A phenylalanine on a helix of the target, a ParB/Sulfiredoxin domain-containing protein from Thermoprotei, offers an oily ring amid largely charged neighbors. Facing this site is a 78-residue minibinder. All structures and outcomes here come from a structural model, so they are plausible predictions that no experiment has checked.

Target: MVGGQHGMSVLKFLLEHLGRLKIHSIDLKYLVLKNCIVHCKLLKEHEETFKEKTEFLARIIENDGFLKDLILVDARAFTILDGHHRFKALRKLGYEYILVFFVDYASPYVTVSTWRKDYHVTKEEVLKRALTSKKYPPRTSKHRLVGVTIYPSFISLRELEKGSRYSTIECYDEILL

Starting binder: DIDDIFKEVFKLLRDVYDSNPSDFDFGKDAYYVFKKVLKEYGLNFDDVDFSEIFGDFDFDDWDDFFDDLFEFLEELLR

The predicted pose of the binder on its target:
């Protein structure tokens, strides 16, 4: 149970499922990968959304013409860690390519806890729910990055439309502080 | 039920935004909507200035804002 978050069970689970992405380390203390545009069918949800929040967010994004924040995703399992409402809002607007920030979920610098006291939330359970589609209720998992600051990205919806039909993942080098 | 309160908050925020998007002020409108919904659930905070308690929020602080309100409601309704 406790050992699953940073131990052999998390890594074993990932190795059994994973098609790998190349991991780029920017700092020995942090494993931060890259901003990538990813085809939505590769992403795995582990948490349901409030329909009302998704609808409100979609309206704002559409009227703004850009997206401020990235969606946090595990680079091994493609599990959405944070940003389910933003993902659903973009999908509601018809976008097939989604801007994400990939991290290595096996890293001890990615932590998870719970917003709901009656739910046991671990990295292994998050991954199981993503892979089996047995999602948590909305606002259940609480993910944090330790010692890493991700600055807002003001990517335009036009940039999202430039996604590639022949490449399901396109990543960019970036220095994060 | 806290989830039902938040569903109503999001529905009313959408209506306020849709009525005048150019004048929408997330910090001001979010607190107004929150107080209005709470009053419908029997919780009167008309005399409370939430901005002095939780600070001013804008759209960039959206998740922090609702996280703080969620924790506030959990403490209040226990």
């Amino acid at each position: 149970m406790v050992g699953g978050q940073h131990g052999m069970s998390v890594l074993k689970f990932l190795l059994e499922h994973l098609g790998r992405l190349k991991i780029h380390s920017i700092d020995l203390k942090y494993l931060v990968l890259k901003n990538c545009i990813v085809h939505c069918k590769l992403l795995k949800e582990h948490e349901e959304t409030f329909k009302e929040k998704t609808e409100f967010l979609a309206r704002i994004i559409e009227n703004d013409g850009f997206l401020k924040d990235l969606i946090l995703v595990d680079a091994r399992a493609f599990t959405i860690l944070d940003g389910h409402h933003r993902f659903k809002a973009l999908r509601k607007l018809g976008y097939e390519y989604i801007l994400v920030f990939f991290v290595d979920y096996a890293s001890p610098y990615v932590t998870v806890s719970t917003w709901r006291k009656d739910y046991h939330v671990t990295k292994e359970e998050v991954l199981k729910r993503a892979l089996t589609s047995k999602k948590y209720p909305p606002r259940t998992s609480k993910h944090r990055l330790v010692g890493v600051t991700i600055y807002p990205s003001f990517i335009s919806l036009r940039e999202l439309e430039k996604g590639s039909r022949y490449s399901t993942i396109e990543c960019y080098d970036e220095i994060l502080l | 039920d806290i989830d039902d309160i938040f569903k109503e908050v999001f529905k009313l925020l959408r209506d306020v935004y849709d009525s005048n998007p150019s004048d929408f002020d997330f910090g001001k409108d979010a607190y107004y909507v929150f107080k209005k919904v709470l009053k419908e659930y029997g919780l009167n905070f008309d005399d409370v200035d939430f901005s002095e308690i939780f600070g001013d929020f804008d759209f960039d602080d959206w998740d922090d804002f609702f996280d703080d309100l969620f924790e506030f409601l959990e403490e209040l309704l226990r």

That phenylalanine is target F56. The binder approaches mainly through helices 1 and 4. Every replacement is in the binder, and each mutant is compared with the running best, initially the starting design.

## Mutant 1: K7R and R14K

In helix 1, K7 lies against target F50 and E52, while R14 touches F56 and forms a salt bridge with E55, close to the positive R59. The mutant comes out ahead in the prediction and becomes the running best. R7 keeps the same partners, and K14 rests along E55, F56 and R59. Less repulsion from R59 may help, though either replacement could be responsible.

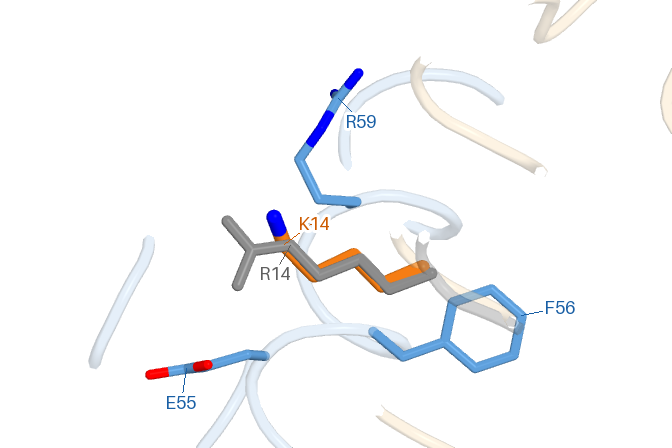
R14K beside target E55, F56 and R59, with the old side chain gray, the new one orange and target residues blue. In every panel, a dashed line is a polar contact in that particular model; the text counts only contacts that most of the models share.

## Mutant 2: F24K and F70M

Loop residue F24 touches target F56, and F70 in helix 4 meets target R139. The pair is predicted to be neutral and is not kept. K24 finds no lasting partner, while M70 still reaches R139. New contacts elsewhere, including a salt bridge from binder E75 to target K117, may offset the loss.

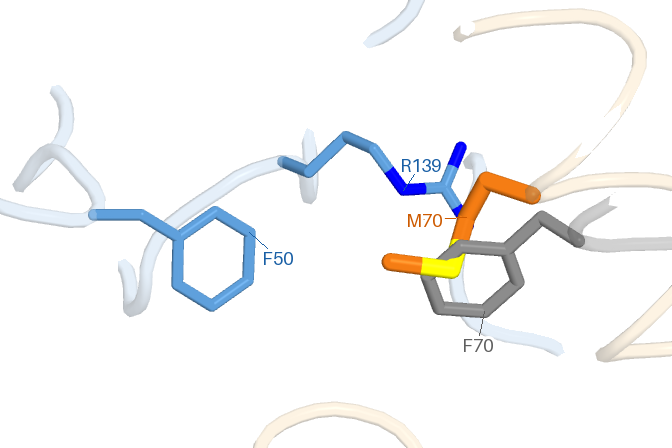
F70M with target F50 and R139.

## Mutant 3: D3Q and E71A

D3, early in helix 1, touches target F50 and pairs with R116; E71 in helix 4 only grazes target W115. Computed binding goes down. Q3 retains F50 but loses the salt bridge, the likeliest cost, since A71 remains as peripheral as the glutamate was.

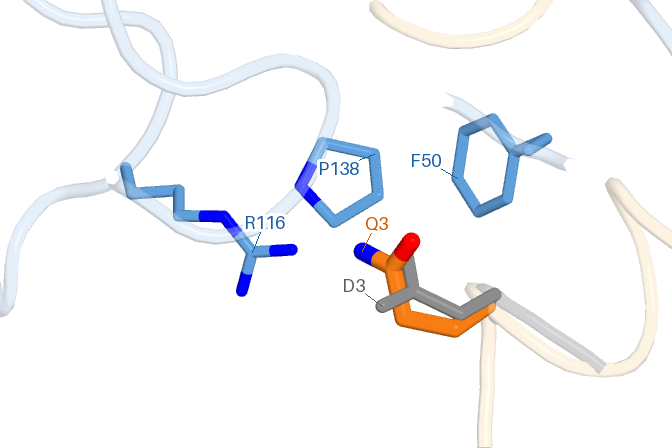
D3Q with target F50, R116 and P138.

## Mutant 4: K14E and D18E

K14 spans target E55, F56 and R59, and D18, a turn further along, pairs with R59. The modelled interaction gets weaker. E18 preserves the salt bridge, but E14 brings negative charge up to target E55, probably a penalty. Binder Y17 also loses touch with R59.

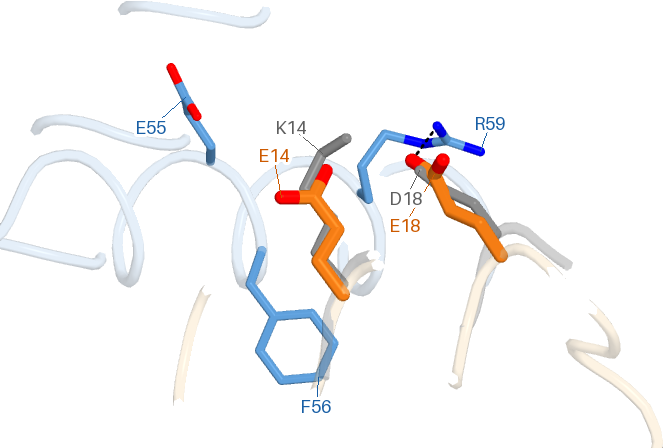
K14E and D18E with target E55, F56 and R59.

## Mutant 5: R7F and D67R

R7 lies against target F50 and E52, while D67 in helix 4 touches target W115 and pairs with R139. This is computed to be strongly unfavorable, and the model cannot place the binder reliably. Arginine facing R139 should turn attraction into repulsion, though losing the positive charge near E52 may also matter.

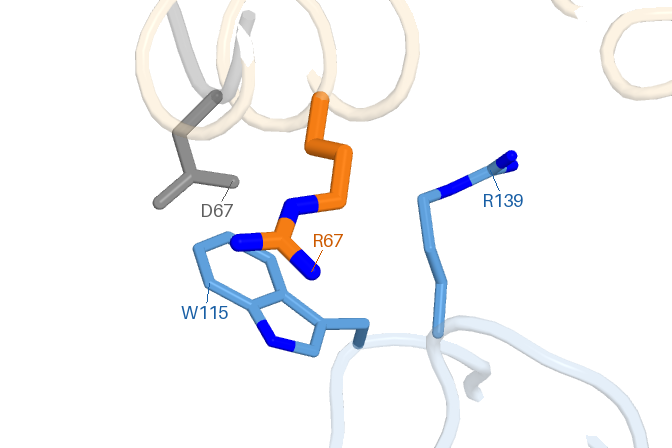
D67R with target W115 and R139.

## Mutant 6: K14D and E74Q

K14 lies across target E55, F56 and R59; E74 in helix 4 brushes target W115. The mutant comes out behind in the prediction. D14 forms a salt bridge with R59, and Q74 hydrogen-bonds to the W115 backbone. These gains apparently do not repay the short aspartate's loss of E55 and F56.

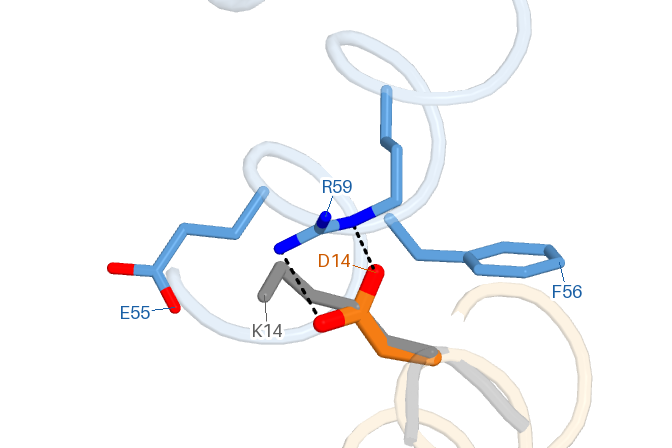
K14D with target E55, F56 and R59.

## Mutant 7: D3E and Y17E

D3 contacts target F50 and R116. Y17, in helix 1, covers target F56, R59 and I60 and touches N63, with which it shares a hydrogen bond. Computed binding falls sharply, and no dependable arrangement emerges. D3E conserves charge, so suspicion falls on putting a carboxylate where a ring covered hydrophobic surface.

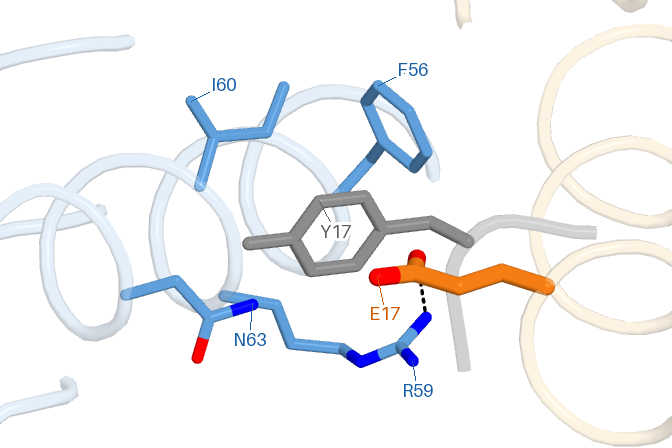
Y17E with target F56, R59, I60 and N63.

## Mutant 8: D60E and D63N

Loop residue D60 touches target K68 and makes a backbone hydrogen bond to it. D63 in helix 4 pairs with target K53 and R86 but sits near the negative D69. Computed binding is essentially unchanged, and the running best stands. E60 still touches K68, while N63 gives up the salt bridges and hydrogen-bonds to target D69. Relief of repulsion may balance the lost attraction.

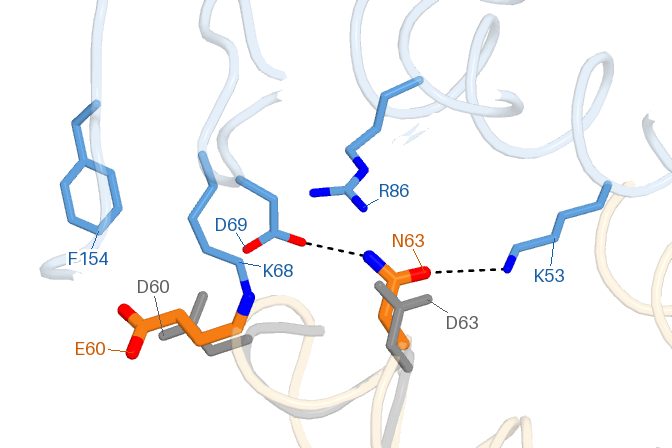
D63N and D60E with target K53, K68, D69, R86 and F154.

## Mutant 9: Y17E and D67F

Y17 covers the patch around target F56 and I60, and D67 meets target W115 and R139. The combination is predicted to be severely deleterious, leaving the binder's placement uncertain. Y17E has now accompanied a collapse with different partners, which implicates it, although removing the salt bridge to R139 could add to the damage.

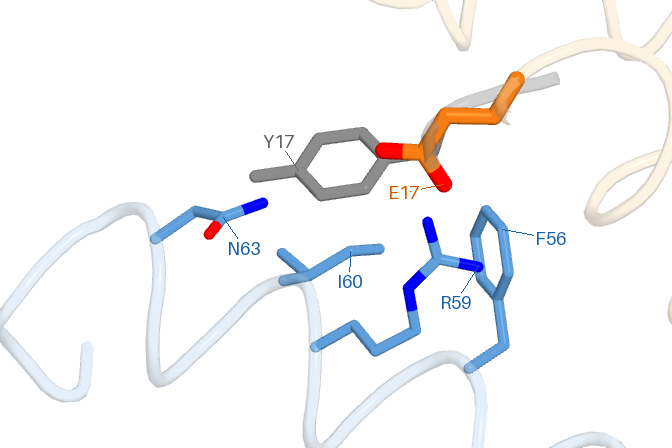
Y17E with target F56, R59, I60 and N63.

## Mutant 10: Y17G and F59M

Y17 reaches from target F56 to N63, and the binder's loop residue F59 touches target L57 and I60. The modelled interaction weakens. G17 makes no lasting contact, M59 retains only I60, and binder F70 leaves target R139, although binder F6 and F10 gain contacts. Lost hydrophobic cover is a likely cause, and glycine may also loosen the helix.

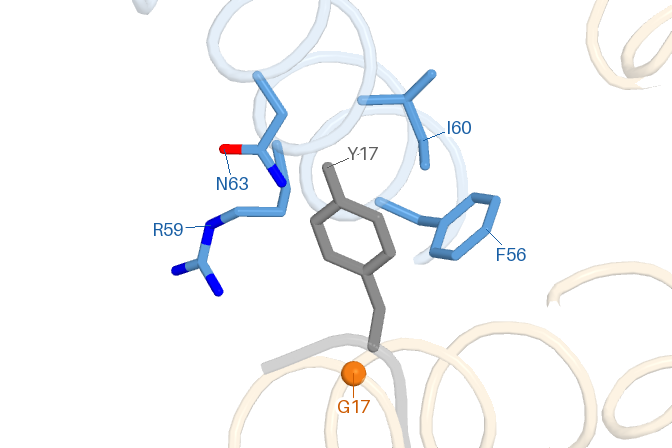
Y17G with target F56, R59, I60 and N63.

## Mutant 11: W62I and F70W

In helix 4, W62 sits against target K53, F56 and L57, and F70 against R139. The pair is predicted to be beneficial and joins the running best. I62 keeps only L57 and binder Y17 slips off F56, but W70 reaches target F50 as well as R139. The broader ring plausibly supplies the gain, though the replacements are not tested apart.

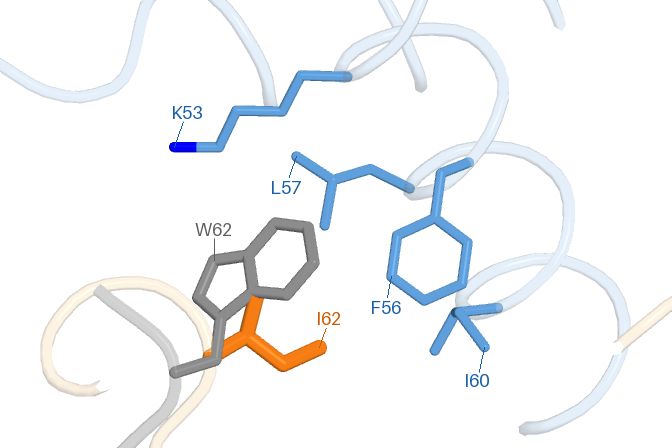
W62I with target K53, F56, L57 and I60.

## Mutant 12: F10M and D63L

F10 in helix 1 touches target E52 and K53; D63 pairs with target K53 and R86, close to D69. Computed binding goes up, and both replacements are carried forward. M10 keeps the same partners, while L63 nestles against target L57, D69 and R86. Leucine may suit this spot by adding nonpolar contact without repelling D69.

The surroundings shift too, which complicates the credit. Binder F6 gains target F50 and K53, and Y17 regains F56, while binder F24 and F26 leave F56 and I62 leaves L57.

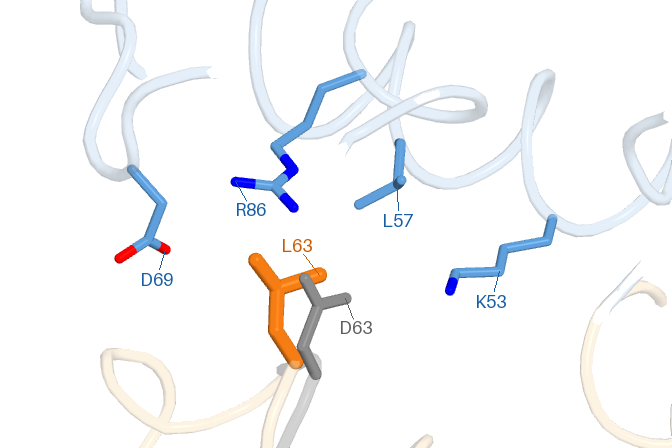
D63L with target K53, L57, D69 and R86.

## Mutant 13: W70F and E74V

W70 now contacts target F50, W115, R116 and R139 and hydrogen-bonds to the W115 backbone; E74 hydrogen-bonds to the backbone of target K117. The mutant comes out far behind in the prediction. F70 keeps only F50 and R139, and V74 merely skims W115. Binder F66 loses its backbone hydrogen bond to R139, and E75 its salt bridge to K117. The grip on the target's W115 loop seems to loosen.

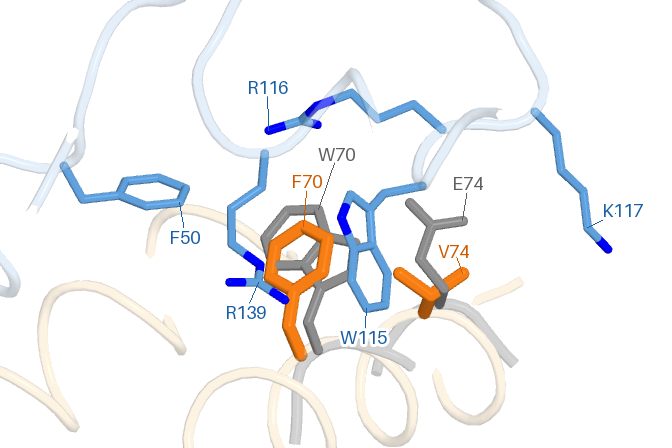
W70F and E74V with target F50, W115, R116, K117 and R139.

## Mutant 14: W70F and R78Q

W70 sits between target F50, R139 and the W115 loop, while the terminal R78 pairs with target D118, near the positive R116. The modelled interaction gets much weaker. F70 touches F50, W115 and R139 but loses R116, and Q78 only brushes K117. The recurrence points to W70F: phenylalanine is smaller and has no ring NH to donate a hydrogen bond.

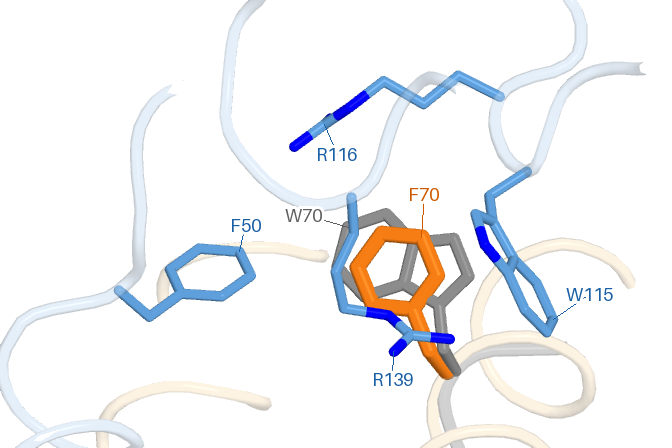
W70F with target F50, W115, R116 and R139.

## Mutant 15: L69I and E74V

L69 in helix 4 has no persistent target partner, and E74 bonds to the backbone of target K117. The prediction is about level, so neither replacement is kept. I69 stays clear of the target, and V74 grazes W115. The E74 hydrogen bond looks dispensable, strengthening the case against W70F in mutant 13.

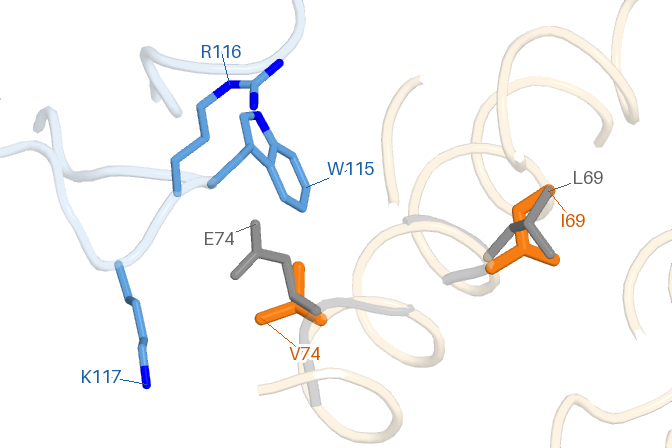
E74V and L69I with target W115, R116 and K117.

## Mutant 16: K14L and F59L

K14 rests on target E55 and F56, and binder F59 on target I60. The result is computed to be unfavorable. L14 keeps both partners and adds R59, L59 still touches I60, and binder D61 gains a salt bridge to target K68. The contacts offer little explanation, beyond F66 losing its backbone hydrogen bond to target R139; removing the positive charge near E55 may contribute.

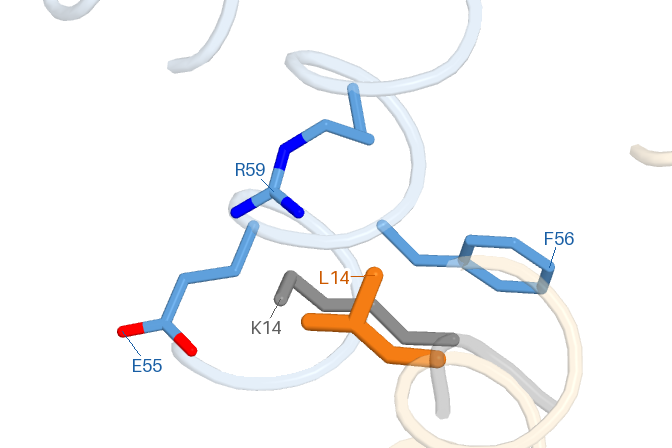
K14L with target E55, F56 and R59.

## Mutant 17: D23S and E74V

Loop residue D23 has no regular contact with the target, while E74 bonds to the target's K117 backbone. The pair is predicted to be neutral, leaving the running best in place. S23 remains unengaged, and V74 leans on K117, again suggesting a tolerant position.

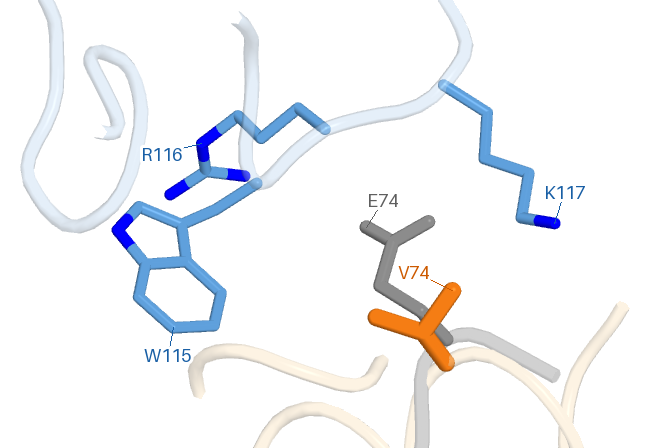
E74V with target W115, R116 and K117.

## The overall best design

Mutant 12 is the overall best, carrying K7R, F10M, R14K, W62I, D63L and F70W. It comes out far ahead of the start in the prediction, with a confidently modelled interface.

Final binder: DIDDIFREVMKLLKDVYDSNPSDFDFGKDAYYVFKKVLKEYGLNFDDVDFSEIFGDFDFDDILDFFDDLWEFLEELLR

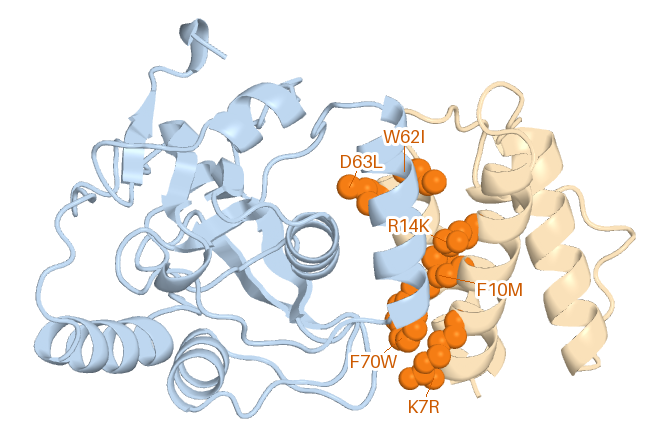
The final complex, with the target pale blue, the binder pale orange and side chains that differ from the start as orange spheres.

## What the target wants

The predictions favor hydrophobic cover over target F56, L57 and I60, supplied by binder L13, Y17, F59, I62, L63 and F66. Tyrosine at 17 adds a hydrogen bond to target N63. They also favor tryptophan at 70, broad enough to span target F50, W115 and R139 while bonding to the W115 backbone. Binder F6 and M10 flank target K53.

Around this core, the favored charges complement the target: binder D3 with R116, R7 with E52, K14 near E55, D18 with R59 and D67 with R139. Salt bridges are not always needed, since the best design has leucine at 63, where the target's charges are mixed. Binder positions 23, 69 and 74 appear tolerant of the replacements tried.

Because replacements came in pairs, individual preferences remain inferences. The predictions argue most clearly against glutamate at 17 and against returning to phenylalanine at 70, and more tentatively against glycine at 17, an acid or leucine at 14, and removing the negative charge at 3 or 67.